Sequence changes in a 66-residue minibinder against an odorant binding protein from Cossinae

The target was an odorant binding protein from Cossinae, and the sequence used may be a single domain of it.

Target sequence: MYYLIVFSFILSLAYTKSAQQVIRLEPDVNSRLLPIITQCVSETGSDPSIVLELSSMKISNEEQFKKFVYCGFTKSDLTTAEGHWKIEKALQFYPKTVEIAPLQKAMESCNKESGQDPADTTFKIFKCFIKRTPVLISF

Starting binder sequence: MSEAIKEEIEEFEEMLEEAKKKGNKEAEEGIEIFFRLFKEYYEVNPENEEEAIKYFELFKEIFSKQ

A model of the two together, with the target as the first chain:
């Protein structure tokens, strides 16, 4: 009896690790990011390692990170003037091998967030999406 | 591969080695990501060599302020 309970608990710990897939973008999409990332690092005075924080959410400076993300989303035409995500455009970044429906659902759920200003709104949606998305992007 | 691009690649390698000597893991990883993006940009846009060099020079300027 206790053996089965302990074994079940161990198995549930093994399955609590996220089932999020990590993918790389297609080279032609990824190549469009170089000018955007370079320009946004320059404009916000960010350390180039900030791109690692996009996928890990280990944010060392939240104010700097908000500015960088908003810069990148704006230059990519991914946000409205109010800071909400343009979901159809955001979905176009993903390779055809990725199932769109669960991505779209996660984006729609998170796009209901609102913040103090457009950059804060975009950031809150980003934080929400990273937790709910089945797919994380690696550079 | 042009000589100018070879020089950029060598400079990336030097920047990476300097970051390793300082023990700055965040900078090391950031330089590696930028190097991959630079290579992919050039592979997709080989005719845009001057543009690629421009982005590298901007990135180098950013790092010199760190």

All structures and outcomes below were computed, not measured: the effect of each sequence change was inferred from how favorable the modelled interface between the two proteins appeared.

The first mutant carried Y55V. After this swap, the predicted affinity for the target was about the same, and the parent sequence stayed as it was. Y55 sat on the binder's third helix, where its ring lay against target residues L34, P35 and T38. The smaller V55 had no reliably placed side chain in the model, so no contacts could be assigned to it. The tyrosine's contacts were apparently not essential here, although the uncertain placement limits that reading.

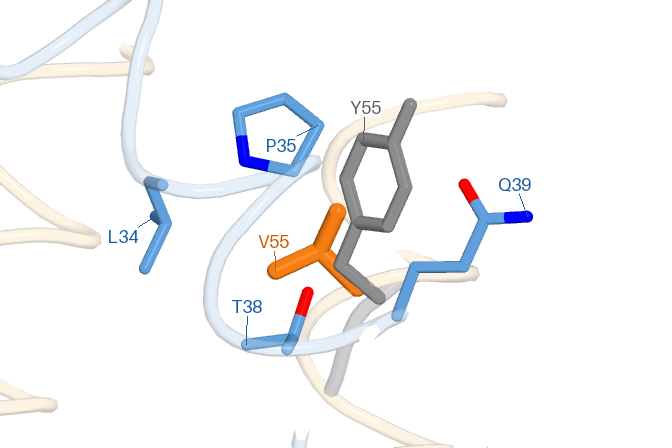
Close-up of Y55V, with the old side chain in gray, the new one in orange and target residues L34, P35, T38 and Q39 in blue. These views use one predicted model apiece and draw its polar contacts as dashes; the text follows the consensus of the predictions, so the two can differ.

The next mutant tested L37F. When this swap was introduced, the modelled complex was no different in strength, and it was not carried forward. L37, on the binder's second helix, touched only L34 of the target. F37 reached considerably further, meeting N30, L33, L34, I37 and F139 of the target. An aromatic ring suits such a largely hydrophobic group, yet the wider contact brought no predicted gain, and the contacts do not explain why.

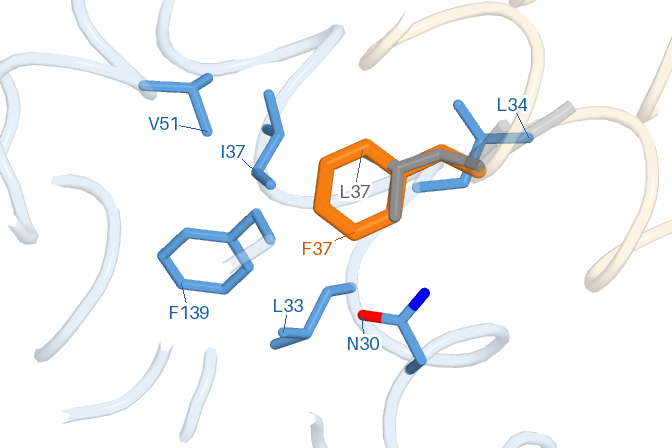
Close-up of L37F with target residues N30, L33, L34, I37, V51 and F139.

Two swaps were then combined, F34K + F63L. Predicted binding by this mutant trailed that of the parent sequence, which was retained. F34, on the second helix, had rested against the target's L34, and F63, on the third helix, against the target's P48. Neither replacement could be placed with confidence. A charged lysine is probably a poor substitute for a phenyl ring beside a leucine, but the swaps were made together, so the loss cannot be assigned to either one.

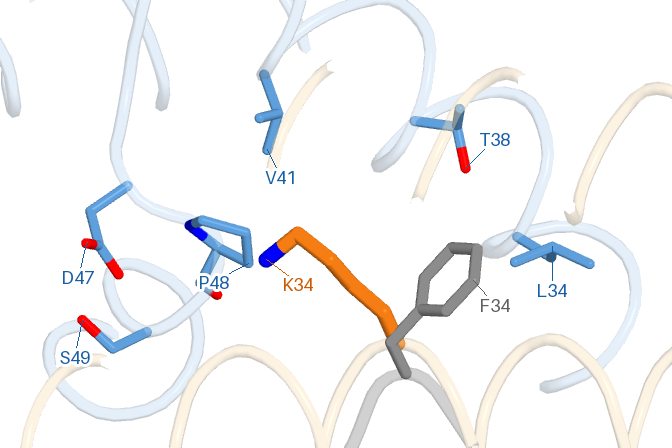
Close-up of F34K, laid onto the pose of the earlier design, with target residues L34, T38, V41, D47, P48 and S49.

Another double mutant joined F34V + L37E. As a result of these swaps, affinity toward the target was predicted to be lost, and neither was kept. In the parent sequence both side chains met L34 of the target. In the mutant, neither V34 nor E37 had a dependable position. The likely reason is that the pair gave up hydrophobic surface, one swap through smaller size and the other through added charge. Their separate shares remain unknown.

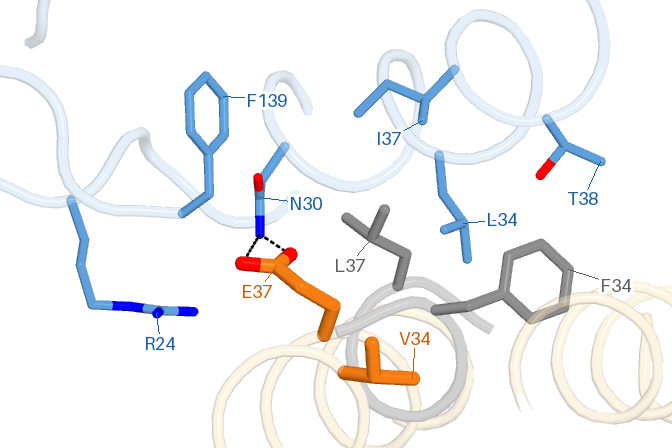
Close-up of F34V and L37E with target residues R24, N30, L34, I37, T38 and F139.

Position 34 was changed again, this time by F34W alone. With this swap engineered into the binder, the target was expected to find it a tighter partner, and W34 entered the parent sequence. F34 had touched only the target's L34. The tryptophan kept that contact and added I37, T38, V41, P48 and V51, while its side chain also hydrogen-bonded to the backbone of P48. The contact between the binder's L37 and the target's L34 was no longer seen. The larger aromatic surface probably accounts for the gain, since this swap was made alone.

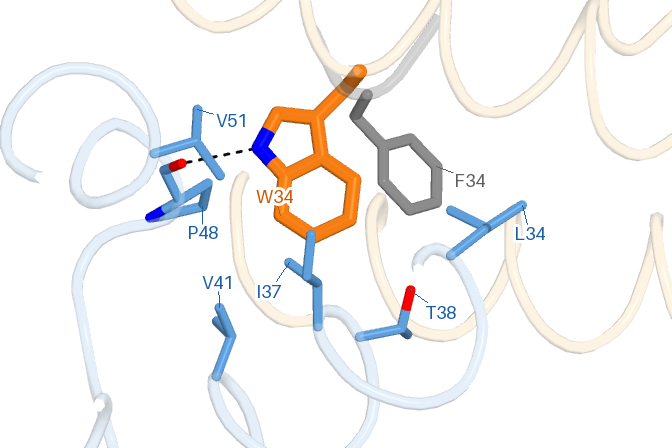
Close-up of F34W with target residues L34, I37, T38, V41, P48 and V51.

The following mutant carried G30V. Engineered into the parent sequence, this swap was predicted to tighten binding to the target, and it was carried forward. G30 lay one helical turn before W34 and came only marginally near the target's L52. V30 made firm contact with P48, S49 and L52, and the binder's L37 again met the target's L34. Glycine has no side chain to offer, so the added hydrophobic surface of valine is a plausible source of the improvement.

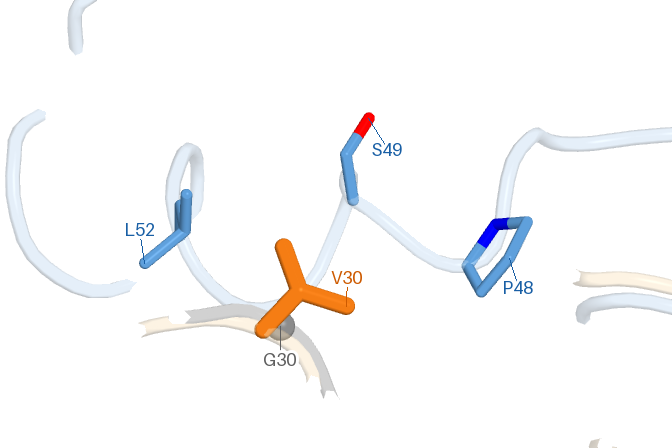
Close-up of G30V with target residues P48, S49 and L52.

L37F was then tried a second time, now as L37F + Y55N. After this pair of swaps, the predicted affinity for the target was higher, and both joined the parent sequence. F37 again spread over N30, L33, L34, I37 and F139 of the target, where L37 had reached only L34. N55 held the same three neighbors as Y55, namely L34, P35 and T38. Some contacts were lost elsewhere: the binder's I33 no longer met L52, and W34 gave up L34 and its hydrogen bond to the backbone of P48. The broader reach of F37 may have helped, but L37F alone had been neutral in an earlier background and Y55N was never tested alone, so the credit stays undivided.

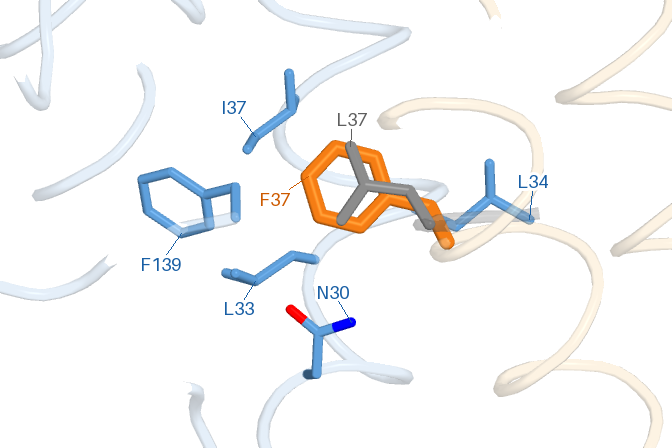
Close-up of L37F with target residues N30, L33, L34, I37 and F139.

The next mutant combined W34M + N55F. When these swaps were introduced, the modelled complex with the target was far weaker, and the parent sequence was unchanged. W34 had been in contact with the target's I37, V41, P48 and V51 and had hydrogen-bonded to T38; M34 kept only I37. F55 still met L34 and P35 but exchanged T38 for Q39. The binder's F59 also lost P48. Loss of the broad tryptophan surface is a likely contributor, though the pairing leaves the share of N55F open.

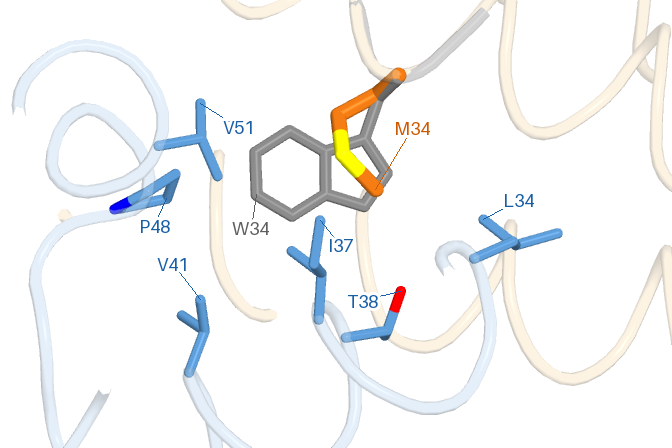
Close-up of W34M with target residues L34, I37, T38, V41, P48 and V51.

A smaller change followed, E40D. Predicted binding by this mutant surpassed that of the parent sequence, and D40 was kept. E40, on the second helix, had touched P27, N30 and S31 of the target and hydrogen-bonded to N30. D40 retained the hydrogen bond and the contacts with P27 and S31. Aspartate carries the same negative charge on a shorter side chain, so a better fit in this fairly polar spot is possible, but the contacts themselves show no clear reason for the gain.

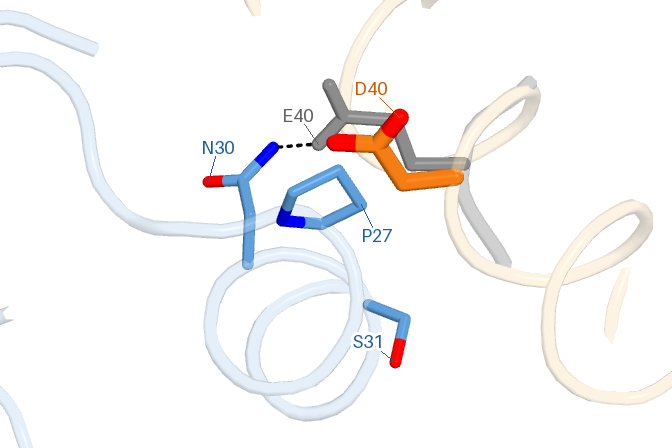
Close-up of E40D with target residues P27, N30 and S31.

N45H altered a loop residue of the binder. As a result of this swap, affinity toward the target was predicted to be neither gained nor lost, and the parent sequence stood. N45 had been only loosely near the target's S31, whereas H45 formed a hydrogen bond with it. One additional polar contact at this spot apparently added little.

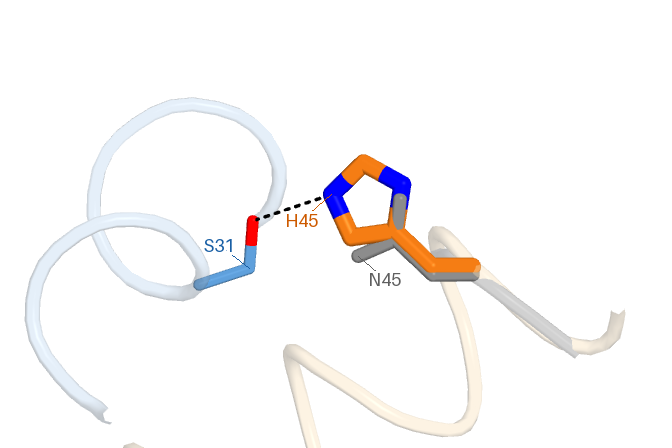
Close-up of N45H with target residue S31.

Position 40 was revisited with D40F. With this swap in place, the target was expected to find the binder a much looser partner, and D40 was retained. F40 touched P27, N30 and S31, so contact was not lacking, but the hydrogen bond to N30 was gone. Nearby, the binder's Y41 lost S31 and V44 lost P27. A bulky, nonpolar ring probably suited these partly polar surroundings less well than a small acid.

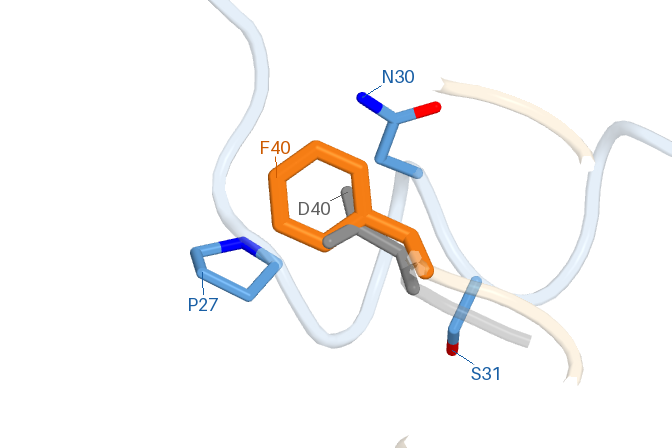
Close-up of D40F with target residues P27, N30 and S31.

The swap R36Q came next. Engineered into the parent sequence, it was predicted to loosen binding to the target, and it was not adopted. R36, on the second helix, lay against the target's R24 despite their like charges, and its side chain hydrogen-bonded to the backbone of F139. Q36 made neither contact and came only slightly near N30. Losing these interactions seemingly cost more than was gained by removing two neighboring positive charges.

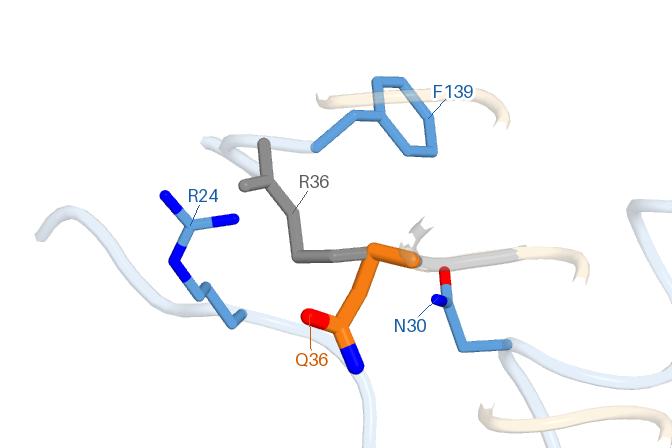
Close-up of R36Q with target residues R24, N30 and F139.

E10K reversed a charge on the binder's first helix. After this swap, the predicted affinity for the target was about the same, and the parent sequence was kept. Neither E10 nor K10 had a lasting contact with the target, which is consistent with the absence of an effect.

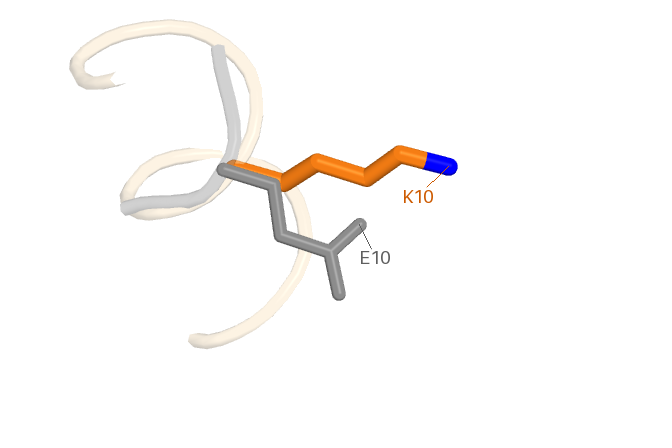
Close-up of E10K, where no target residue was close enough to be drawn.

Y41S was then examined on the second helix. When this swap was introduced, the modelled complex was weaker, and Y41 was retained. The tyrosine had covered S31, L34 and P35 of the target, while S41 reached only S31. W34 regained its contact with L34 and its hydrogen bond to the backbone of P48, but these did not offset the change. The small, polar serine probably left too little surface against L34 and P35.

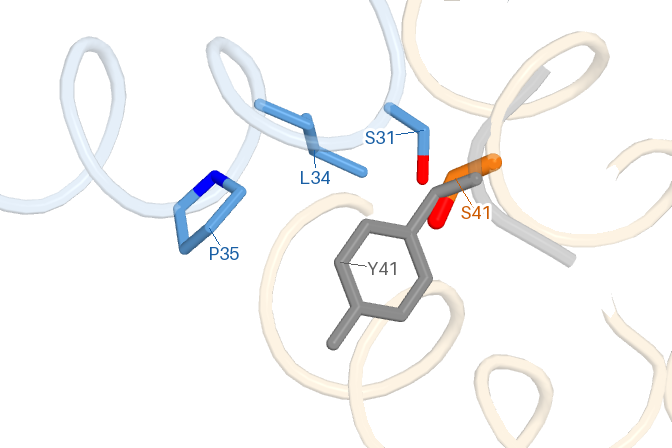
Close-up of Y41S with target residues S31, L34 and P35.

The neighboring region was probed with F38V. Predicted binding by this mutant trailed that of the parent sequence by a wide margin, and the swap was dropped. F38 had been only marginally near the target's L34, yet V38 contacted that residue directly, and I33 and W34 also gained contacts. D40 lost S31 and N55 lost P35. These changes do not account for so large a loss; F38 may matter more within the binder itself, which the interface contacts cannot show.

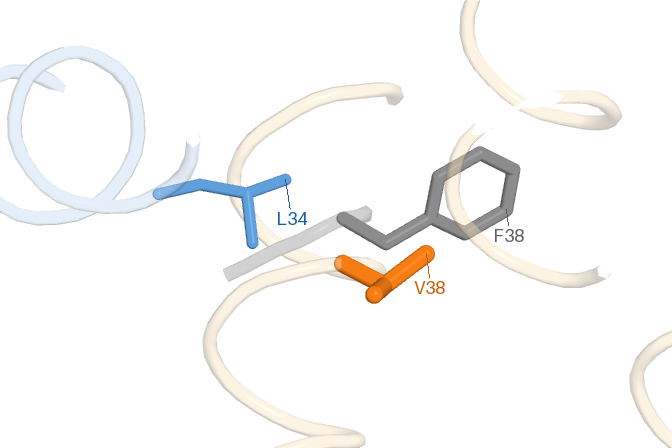
Close-up of F38V with target residue L34.

Position 55 was tested again with N55H. As a result of this swap, affinity toward the target was predicted to be lost, and N55 stayed in place. H55 kept L34, P35 and T38 and even added a hydrogen bond to T38, while the binder's L58 lost its own contact with T38. The contacts give no convincing reason for the decline.

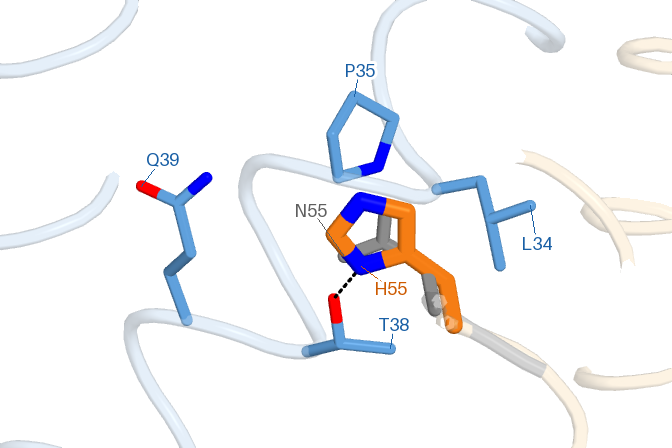
Close-up of N55H with target residues L34, P35, T38 and Q39.

A single swap, W34Q, returned to position 34. With it engineered into the binder, the target was expected to find a much looser partner, and W34 was retained. Q34 preserved the hydrogen bond to T38 but lost I37, V41, P48 and V51. Because this swap stood alone, it suggests that the hydrophobic surface of W34 mattered more than its hydrogen bond.

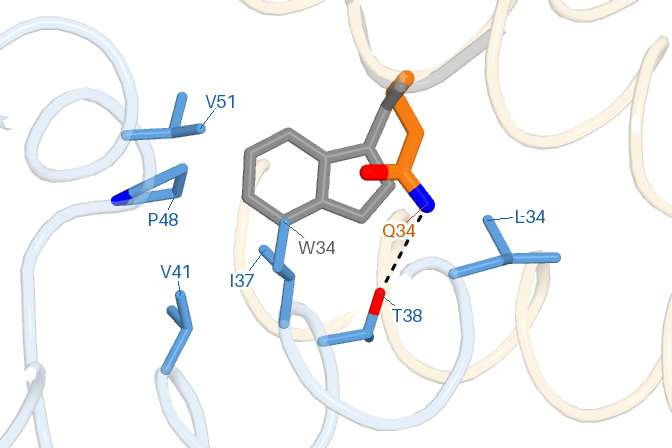
Close-up of W34Q with target residues L34, I37, T38, V41, P48 and V51.

I62P placed a proline in the third helix. Engineered into the parent sequence, this swap was predicted to loosen binding to the target severely, and I62 was kept. I62 had met V41, S42 and P48, of which P62 retained only P48. Elsewhere, V30 lost P48 and Q66 lost D47. Proline is poorly tolerated within helices, so a disturbed helix is a reasonable inference.

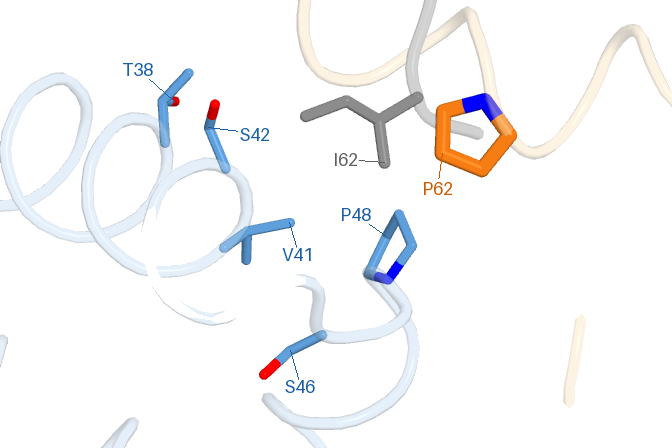
Close-up of I62P with target residues T38, V41, S42, S46 and P48.

The overall best design was therefore the mutant that combined F34W, G30V, L37F, Y55N and E40D. It was predicted to bind far better than the starting sequence.

Final binder sequence: MSEAIKEEIEEFEEMLEEAKKKGNKEAEEVIEIWFRFFKDYYEVNPENEEEAIKNFELFKEIFSKQ

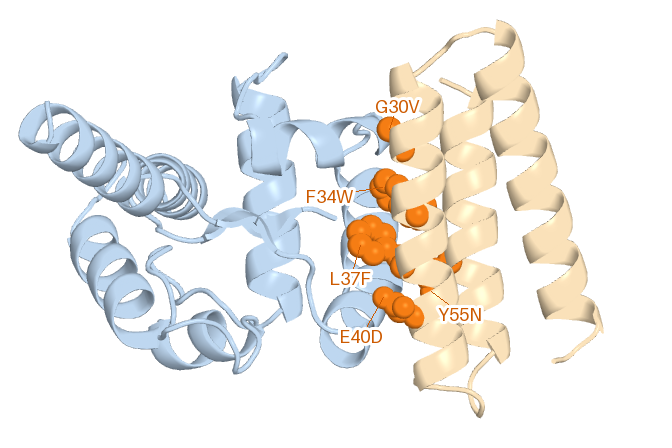
The whole final complex, with the target in pale blue, the binder in pale orange and the side chains that differ from the start as orange spheres.

Taken together, the predictions favor a binder whose second helix presents a broad, mostly hydrophobic face to this target. Position 34 was the clearest case. It called for a large aromatic side chain, best met by tryptophan, which reached the target's I37, V41, P48 and V51; glutamine was strongly disfavored there even with a hydrogen bond retained. Lysine, valine and methionine also appeared in weaker mutants, but always beside a second swap. One turn earlier, valine at position 30 was favored over glycine and covered P48, S49 and L52. Phenylalanine at position 37 spanned N30, L33, L34, I37 and F139, but it was neutral alone and was favored only together with Y55N.

The edge of this face needed polarity. A short acid at position 40, beside P27, N30 and S31, was preferred to glutamate and strongly preferred to phenylalanine. Arginine at position 36 was worth keeping for its contacts with R24 and the backbone of F139, and tyrosine at position 41 for its cover of L34 and P35. On the third helix, isoleucine at position 62 served V41, S42 and P48, and proline there should be avoided. Asparagine at position 55 was preferred to histidine, though its own benefit was never isolated. F38 was also best left alone, for reasons the contacts do not reveal. Changes at positions 10 and 45 made little predicted difference, which suggests that effort is better spent on the second and third helices.